# Reading a minibinder's interface with a Pseudomonas response regulator domain

The starting design is an 82-residue helical minibinder, and modelling cannot place it reliably on its target, a response regulatory domain-containing protein from Pseudomonas.

Target sequence: MRSHVLVVEDDDILRWLMSEAVTHFGHRVTDCANADDALAALARLPNLALVITDVRMPGHMDGLGLAKAIWAEHPELPVIIVSGHSVFPPGFLPANARFIRKPCTLDILNSAIAELLPAH

Starting design: SNLTLAEQKDLVDTLERKVGGYANLIVLANERLAAAAADGNADPDYVQRFKDALVESKRNHKRTKKLLKRKEKEYRAALAAQ

This is the structural model for those sequences.
């Protein structure tokens, strides 16, 4: 079984394309439209290996807030944060996180996933 | 018309997010279409979904970029006026 990746993205079409890309890289995918559904998925799916989230999402919790909530309960779970905005300061993200600026290519996304998932 | 500064900032931020999303859709859809063209065995219905996503994303990207440029200008003018 390949790694199980959670994709969090509020735009229906981008969410589908991101999920298709991750499936194409050979991983199992669950996707969610918002942070609340992502947290529910984490509680329900014990073998998630990686979370990919947009920084800005509608609602009270953005992707950075989601990452903090994830690490409070799952401190080693890797998170890729995708954003159309400026990068974070150096050292802002922990070692098990990566930042990707939109638009990202398939190669950039796959490389970040490969860096964060355990070697097999 | 009569948005507060905070509401104008929120609108600009929302439009920036949408522009970034549409730009990413265009990149990913083009990459999947290029891969399908190289693979002579791709499912035509599957390929059509990427083509449809590409057409819609290009239309929305152009429209949203134009609106963002205008709203950024209005927001900067409002900041300068206070």
């Amino acid at each position: 079984m390949r790694s199980h990746v959670l994709v969090v993205e509020d735009d229906d079409i981008l969410r589908w394309l991101m999920s298709e890309a991750v499936t194409h890289f050979g991983h199992r995918v669950t996707d969610c439209a918002n942070a609340d559904d992502a947290l529910a998925a984490l509680a329900r799916l014990p073998n998630l290996a990686l979370v990919i989230t947009d920084v800005r999402m509608p609602g009270h919790m953005d992707g950075l807030g989601l990452a903090k909530a994830i690490w409070a309960e799952h401190p080693e779970l890797p998170v890729i944060i995708v954003s159309g905005h400026s990068v974070f300061p150096p050292g802002f993200l922990p070692a098990n996180a990566r930042f990707i600026r939109k638009p990202c290519t398939l190669d950039i996304l796959n490389s970040a996933i490969a860096e964060l998932l355990p070697a097999h | 018309s009569n948005l507060t500064l905070a509401e104008q900032k929120d609108l600009v931020d929302t439009l920036e997010r949408k522009v970034g999303g549409y730009a990413n859709l265009i990149v990913l859809a083009n990459e999947r279409l290029a891969a399908a063209a190289a693979d002579g065995n791709a499912d035509p219905d599957y390929v059509q979904r990427f083509k449809d996503a590409l057409v819609e994303s290009k239309r929305n990207h152009k429209r949203t970029k134009k609106l963002l440029k205008r709203k950024e200008k209005e927001y900067r003018a409002a900041l300068a006026a206070q």

All structures here are computed, and each mutation's effect is inferred from those models rather than measured. Mutations always refer to the binder, and each variant is built on the best design so far and compared with it.

## Positions along the two binder helices

R49K exchanges arginine for lysine in the second helix, where the arginine has no dependable contacts. Does R49K strengthen or weaken the modelled complex?

Prediction: It does neither, and the starting design stays. K49 rests against target W16, but the contact brings no clear benefit, perhaps because both side chains are long and positively charged.

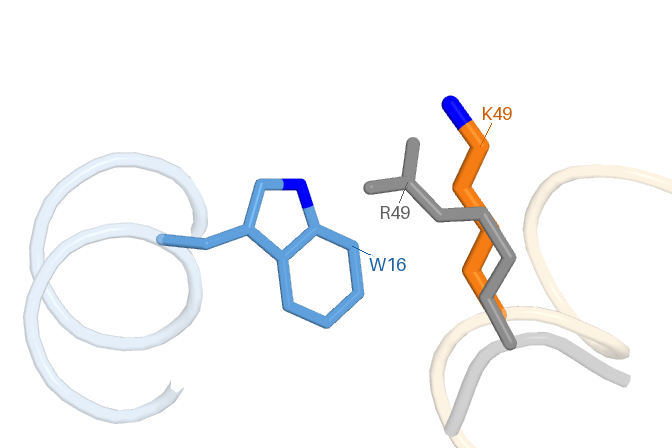
R49K beside target W16, with the old side chain in gray, the new one in orange and the target in blue. These views use one predicted model apiece and draw its polar contacts as dashes; the text follows the consensus of the predictions, so the two can differ.

R49I and F50R remove a charge at one position and replace a ring with a charge at the next. Neither old residue has an assignable partner. Would this variant be expected to bind less well than the best design so far?

Prediction: Yes, less well. Its placement is also uncertain, so contacts cannot explain the decline or assign it to either mutation.

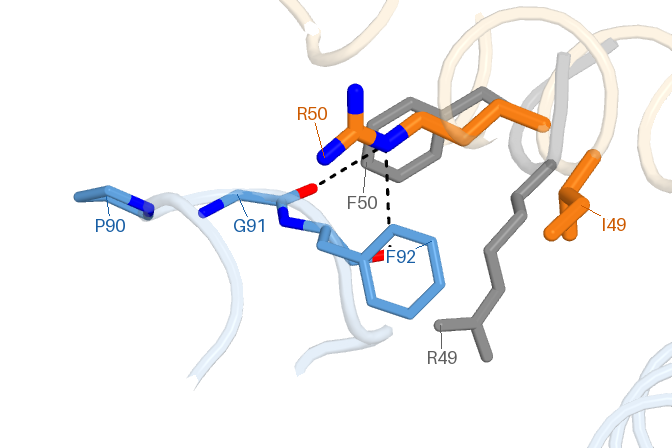
R49I and F50R near target P90, G91 and F92, with the old binder laid onto the new pose.

A29L enlarges a first-helix alanine whose surroundings are unresolved. Does it improve predicted binding?

Prediction: No, it is a regression. Leucine may be too bulky here, though there is no reliable complex to confirm crowding.

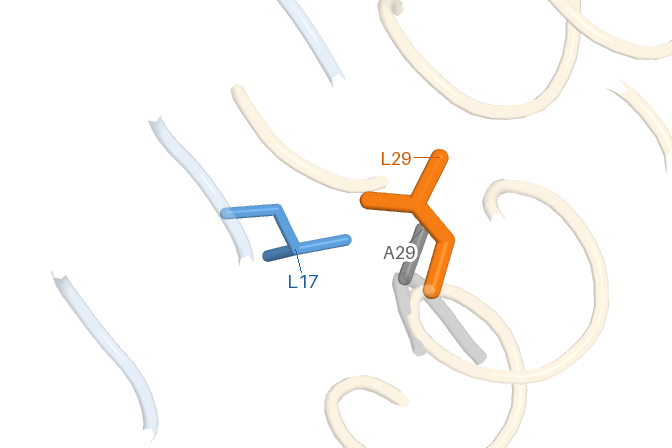
A29L beside target L17.

E16N replaces a first-helix glutamate, also without established contacts, with a shorter, neutral amide. Does it strengthen or weaken the modelled complex?

Prediction: It does neither. The binder still finds no settled position, so the result says little about this charge.

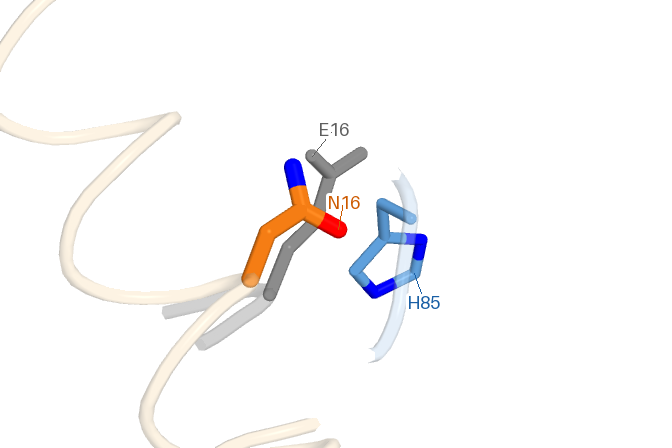
E16N beside target H85.

N24W and V27M put larger, hydrophobic side chains on neighbouring turns of the first helix, where the old contacts are uncertain. Would this variant be expected to bind less well?

Prediction: No, about as well. The added nonpolar surface leaves the placement unresolved, and neither mutation is kept.

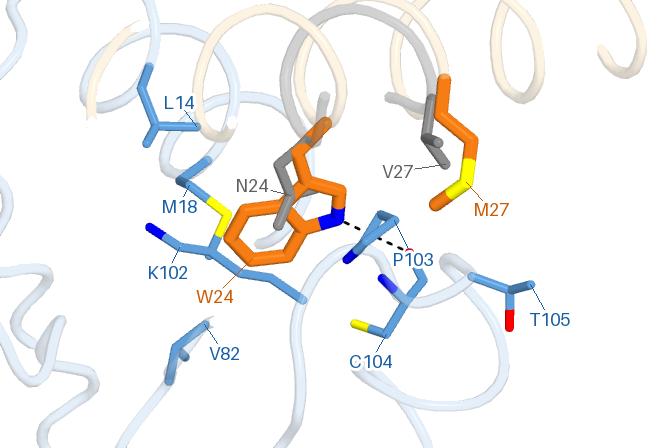
N24W and V27M with target L14, M18, V82 and K102 through T105.

V27Y replaces the same valine, still without a defined partner, with a large aromatic residue. Does it improve predicted binding?

Prediction: No, it is a step back. A rigid ring may fit poorly here, but no dependable contacts show why.

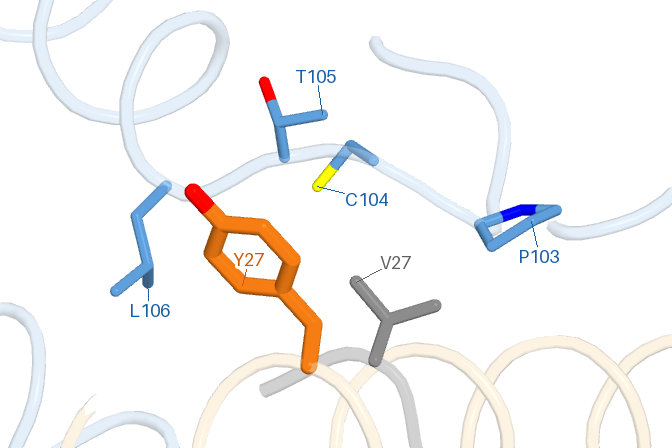
V27Y with target P103, C104, T105 and L106.

## The middle of the first helix and its surroundings

L25Q exchanges a leucine with no established contacts for polar glutamine. Does it strengthen or weaken the modelled complex?

Prediction: It strengthens it greatly, and this variant becomes the best design so far. The binder now has a defined position. Q25 hydrogen-bonds to target D11 and lies against target I13, L14 and L17. Glutamine probably suits this boundary because its methylene groups can meet the hydrophobic patch while its amide satisfies the aspartate, which leucine cannot do.

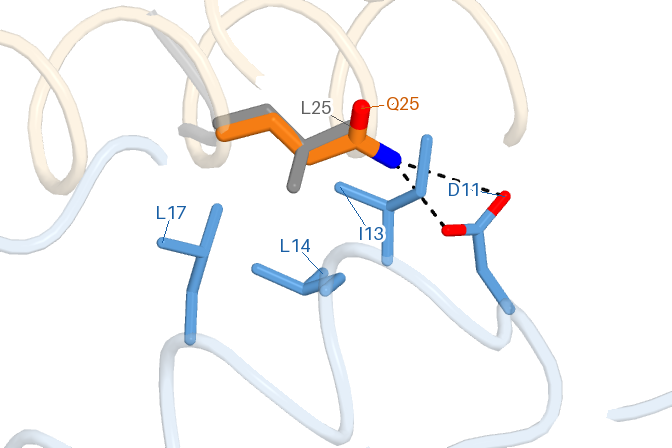
L25Q with target D11, I13, L14 and L17.

N24M replaces an asparagine that now touches target L14, P103 and C104 and hydrogen-bonds to the C104 backbone. Would this variant be expected to bind less well than the best design so far?

Prediction: No, about as well, and it is set aside. M24 keeps those neighbours and adds target K102, but loses the hydrogen bond. Elsewhere, binder F50 reaches target E20, while binder V27 leaves target T105. The gains and losses plausibly cancel.

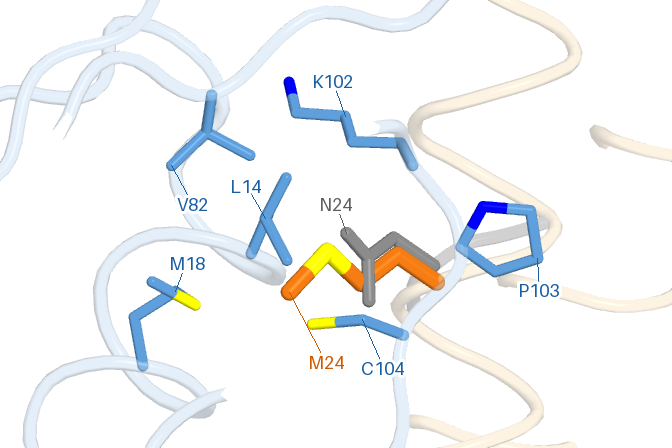
N24M with target L14, M18, V82, K102, P103 and C104.

E31K reverses the charge of a glutamate that rests on target T105 and L106 and hydrogen-bonds to the L106 backbone. Does it improve predicted binding?

Prediction: No, it is a large regression, and the binder can no longer be placed reliably. Glutamate can accept a hydrogen bond from a backbone NH and lysine cannot, so the mutation probably removes an anchor.

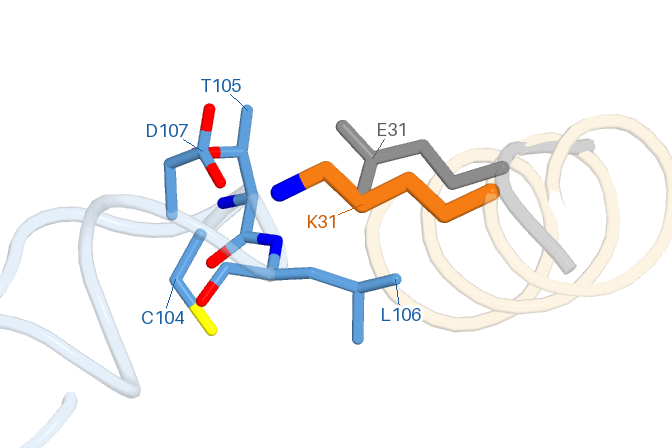
E31K near target C104 through D107, with the variant laid onto the earlier design's pose.

V27W, Y46K and F50L alter both helices. Binder V27 touches target P103 and T105, binder Y46 contacts and hydrogen-bonds to target E20, and binder F50 lies against target W16 and L17. Do the mutations strengthen or weaken the modelled complex?

Prediction: They weaken it severely, leaving no dependable arrangement. A ring at position 27 may be unwelcome, as V27Y suggests, but losing the second helix's aromatic residues could also contribute.

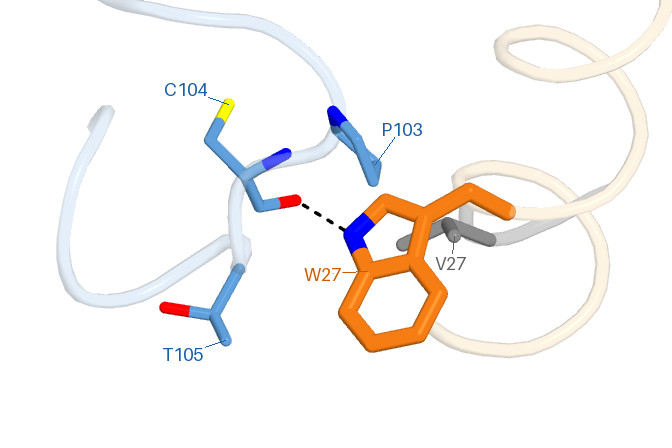
V27W with target P103, C104 and T105.

G21W and Q25V replace a glycine that grazes target L14 and K102 and the glutamine that joins target D11 to the nearby hydrophobic patch. Would this variant be expected to bind less well?

Prediction: Yes, far less well, and its placement becomes uncertain. Valine cannot reproduce glutamine's hydrogen bond, and tryptophan may not fit where glycine allows a close approach. Either could be responsible. L25Q remains the only mutation carried forward at this point.

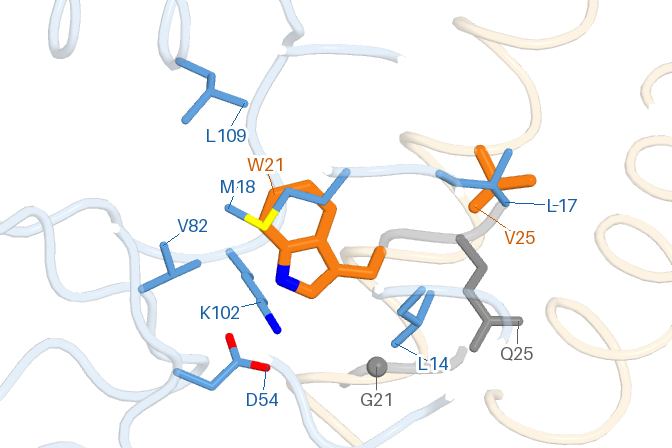
G21W and Q25V with target L14, L17, M18, D54, V82, K102 and L109.

## The target's loops and helical face

R17N shortens an arginine that lies against target R56, while A35I enlarges an alanine with no consistent target contact. Does the pair improve predicted binding?

Prediction: Yes, it is an improvement, and both mutations are kept. N17 still touches target R56 and hydrogen-bonds to target D54 and the G84 backbone, while I35 meets target H24. Binder D10 gains a salt bridge and binder T14 a hydrogen bond, both to target R56, and binder D13 settles against target H85. Removing a positive charge beside R56 may let these loops engage, although the two mutations are not tested separately.

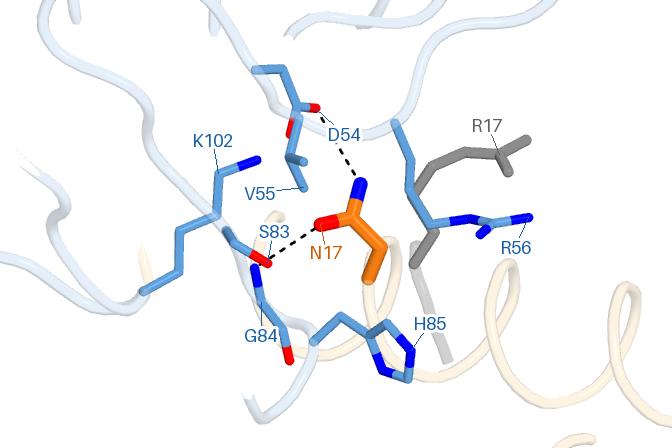
R17N with target D54 through R56, S83 through H85, and K102.

N24M, R32F and F50L come together. Binder N24 touches target L14 and K102 through C104, with a hydrogen bond to the C104 backbone. Binder R32 bonds to the backbone of target E20 and touches target H24, and binder F50 contacts target W16 and L17. Do the mutations strengthen or weaken the modelled complex?

Prediction: They strengthen it, and all three are carried forward. M24 gives up its hydrogen bond and adds target M18, F32 spreads across target E20, A21, H24 and L106, and L50 retains target W16. Binder E16 gains contact with target H85, as does binder Y46 with target W16, while binder V27 and L28 lose target P103 and M18, respectively. Because N24M alone is neutral in an earlier design, the phenylalanine's broad packing is a plausible explanation, but no variant isolates it.

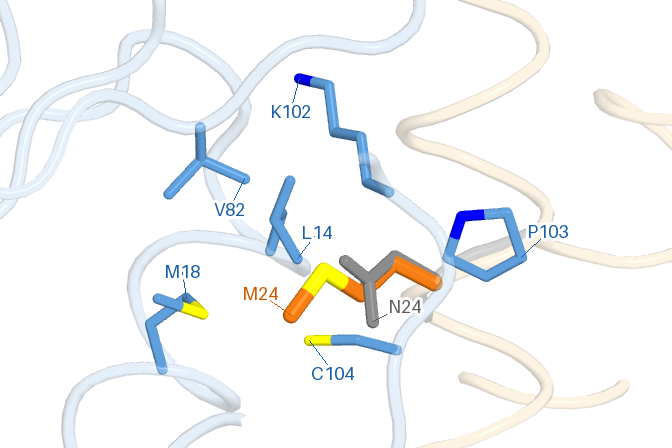
N24M amid target L14, M18, V82, K102, P103 and C104.

## Rim and centre of the interface

Y46H puts a smaller ring in place of a tyrosine that leans on target W16 and E20. Would this variant be expected to bind less well than the best design so far?

Prediction: No, about as well, and tyrosine stays. H46 hydrogen-bonds to target E20, which may offset the lost packing.

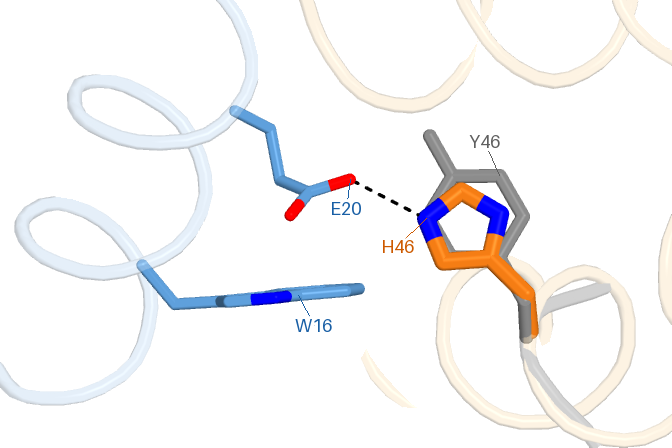
Y46H with target W16 and E20.

M24W enlarges the methionine nestled among target L14, M18, K102, P103 and C104. Does it improve predicted binding?

Prediction: No, it is neither better nor worse, and methionine stays. W24 keeps those neighbours, reaches target V82 and L109, and hydrogen-bonds to the backbone of target C104. The contacts do not explain why this fuller fit brings no gain.

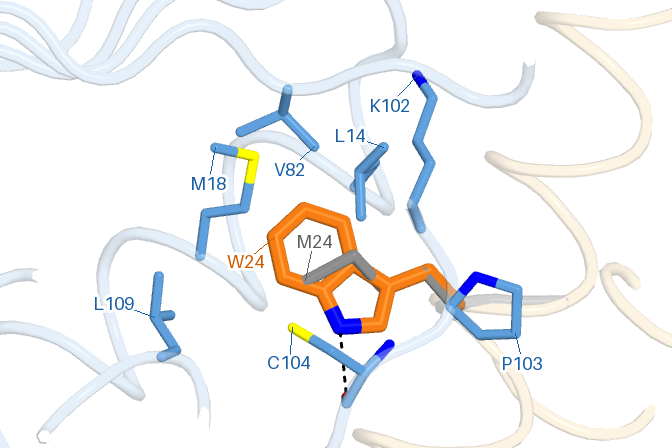
M24W with target L14, M18, V82, K102 through C104, and L109.

D13H replaces an aspartate that rests against target H85. Does it strengthen or weaken the modelled complex?

Prediction: It does neither and is not kept. H13 only brushes target R56 and H85, suggesting that little depends on the aspartate's charge or contact.

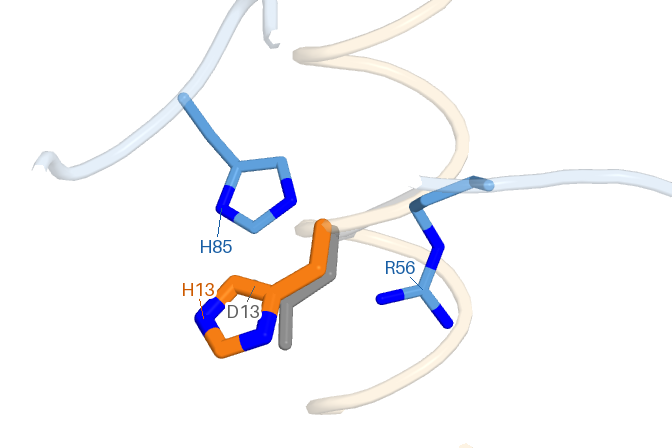
D13H with target R56 and H85.

A29V adds bulk to an alanine that just reaches target L17. Would this variant be expected to bind less well?

Prediction: No, about as well, and alanine stays. V29 makes fuller contact with target L17 without a clear benefit. There may be room for valine but not leucine, though A29L is judged in a different background.

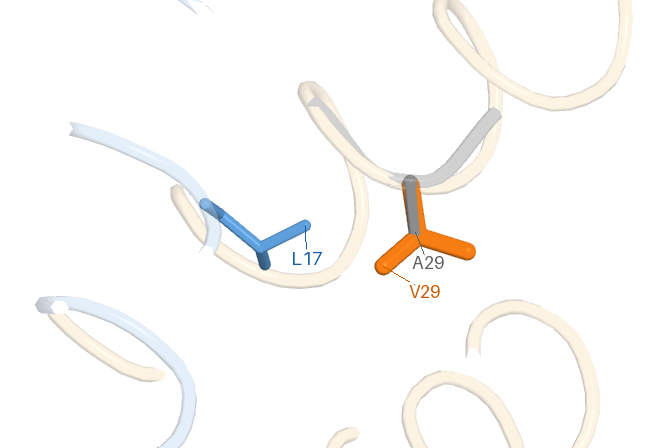
A29V beside target L17.

## The whole interface

The best design overall carries R17N, N24M, L25Q, R32F, A35I and F50L. It has a confidently modelled interface and is predicted to bind far better than the start.

Final design: SNLTLAEQKDLVDTLENKVGGYAMQIVLANEFLAIAAADGNADPDYVQRLKDALVESKRNHKRTKKLLKRKEKEYRAALAAQ

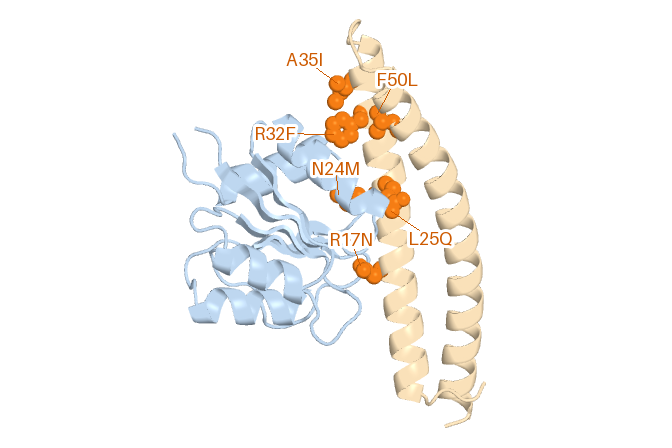
The final complex, with the target in pale blue, the binder in pale orange and the side chains that differ from the start as orange spheres.

The predictions favor a hydrophobic centre bordered by well-placed polar groups. The clearest preferences are glutamine at binder position 25, bonding to target D11, and glutamate at 31, bonding to the backbone of target L106. Asparagine at 17, supported only together with isoleucine at 35, engages target D54 and G84, while binder D10 and T14 hold target R56.

For packing, the models favor binder M24, L28 and F32 over the surface formed by target L14, L17, M18, A21 and L106, with binder Y46, R49 and L50 around target W16. Binder position 24 also accepts asparagine or tryptophan, and positions 13 and 46 accept histidine.

The predictions argue against leucine at binder position 25 and lysine at 31. More tentatively, they disfavor aromatic rings at 27, leucine at 29, tryptophan at 21 paired with valine at 25, and isoleucine at 49 paired with arginine at 50.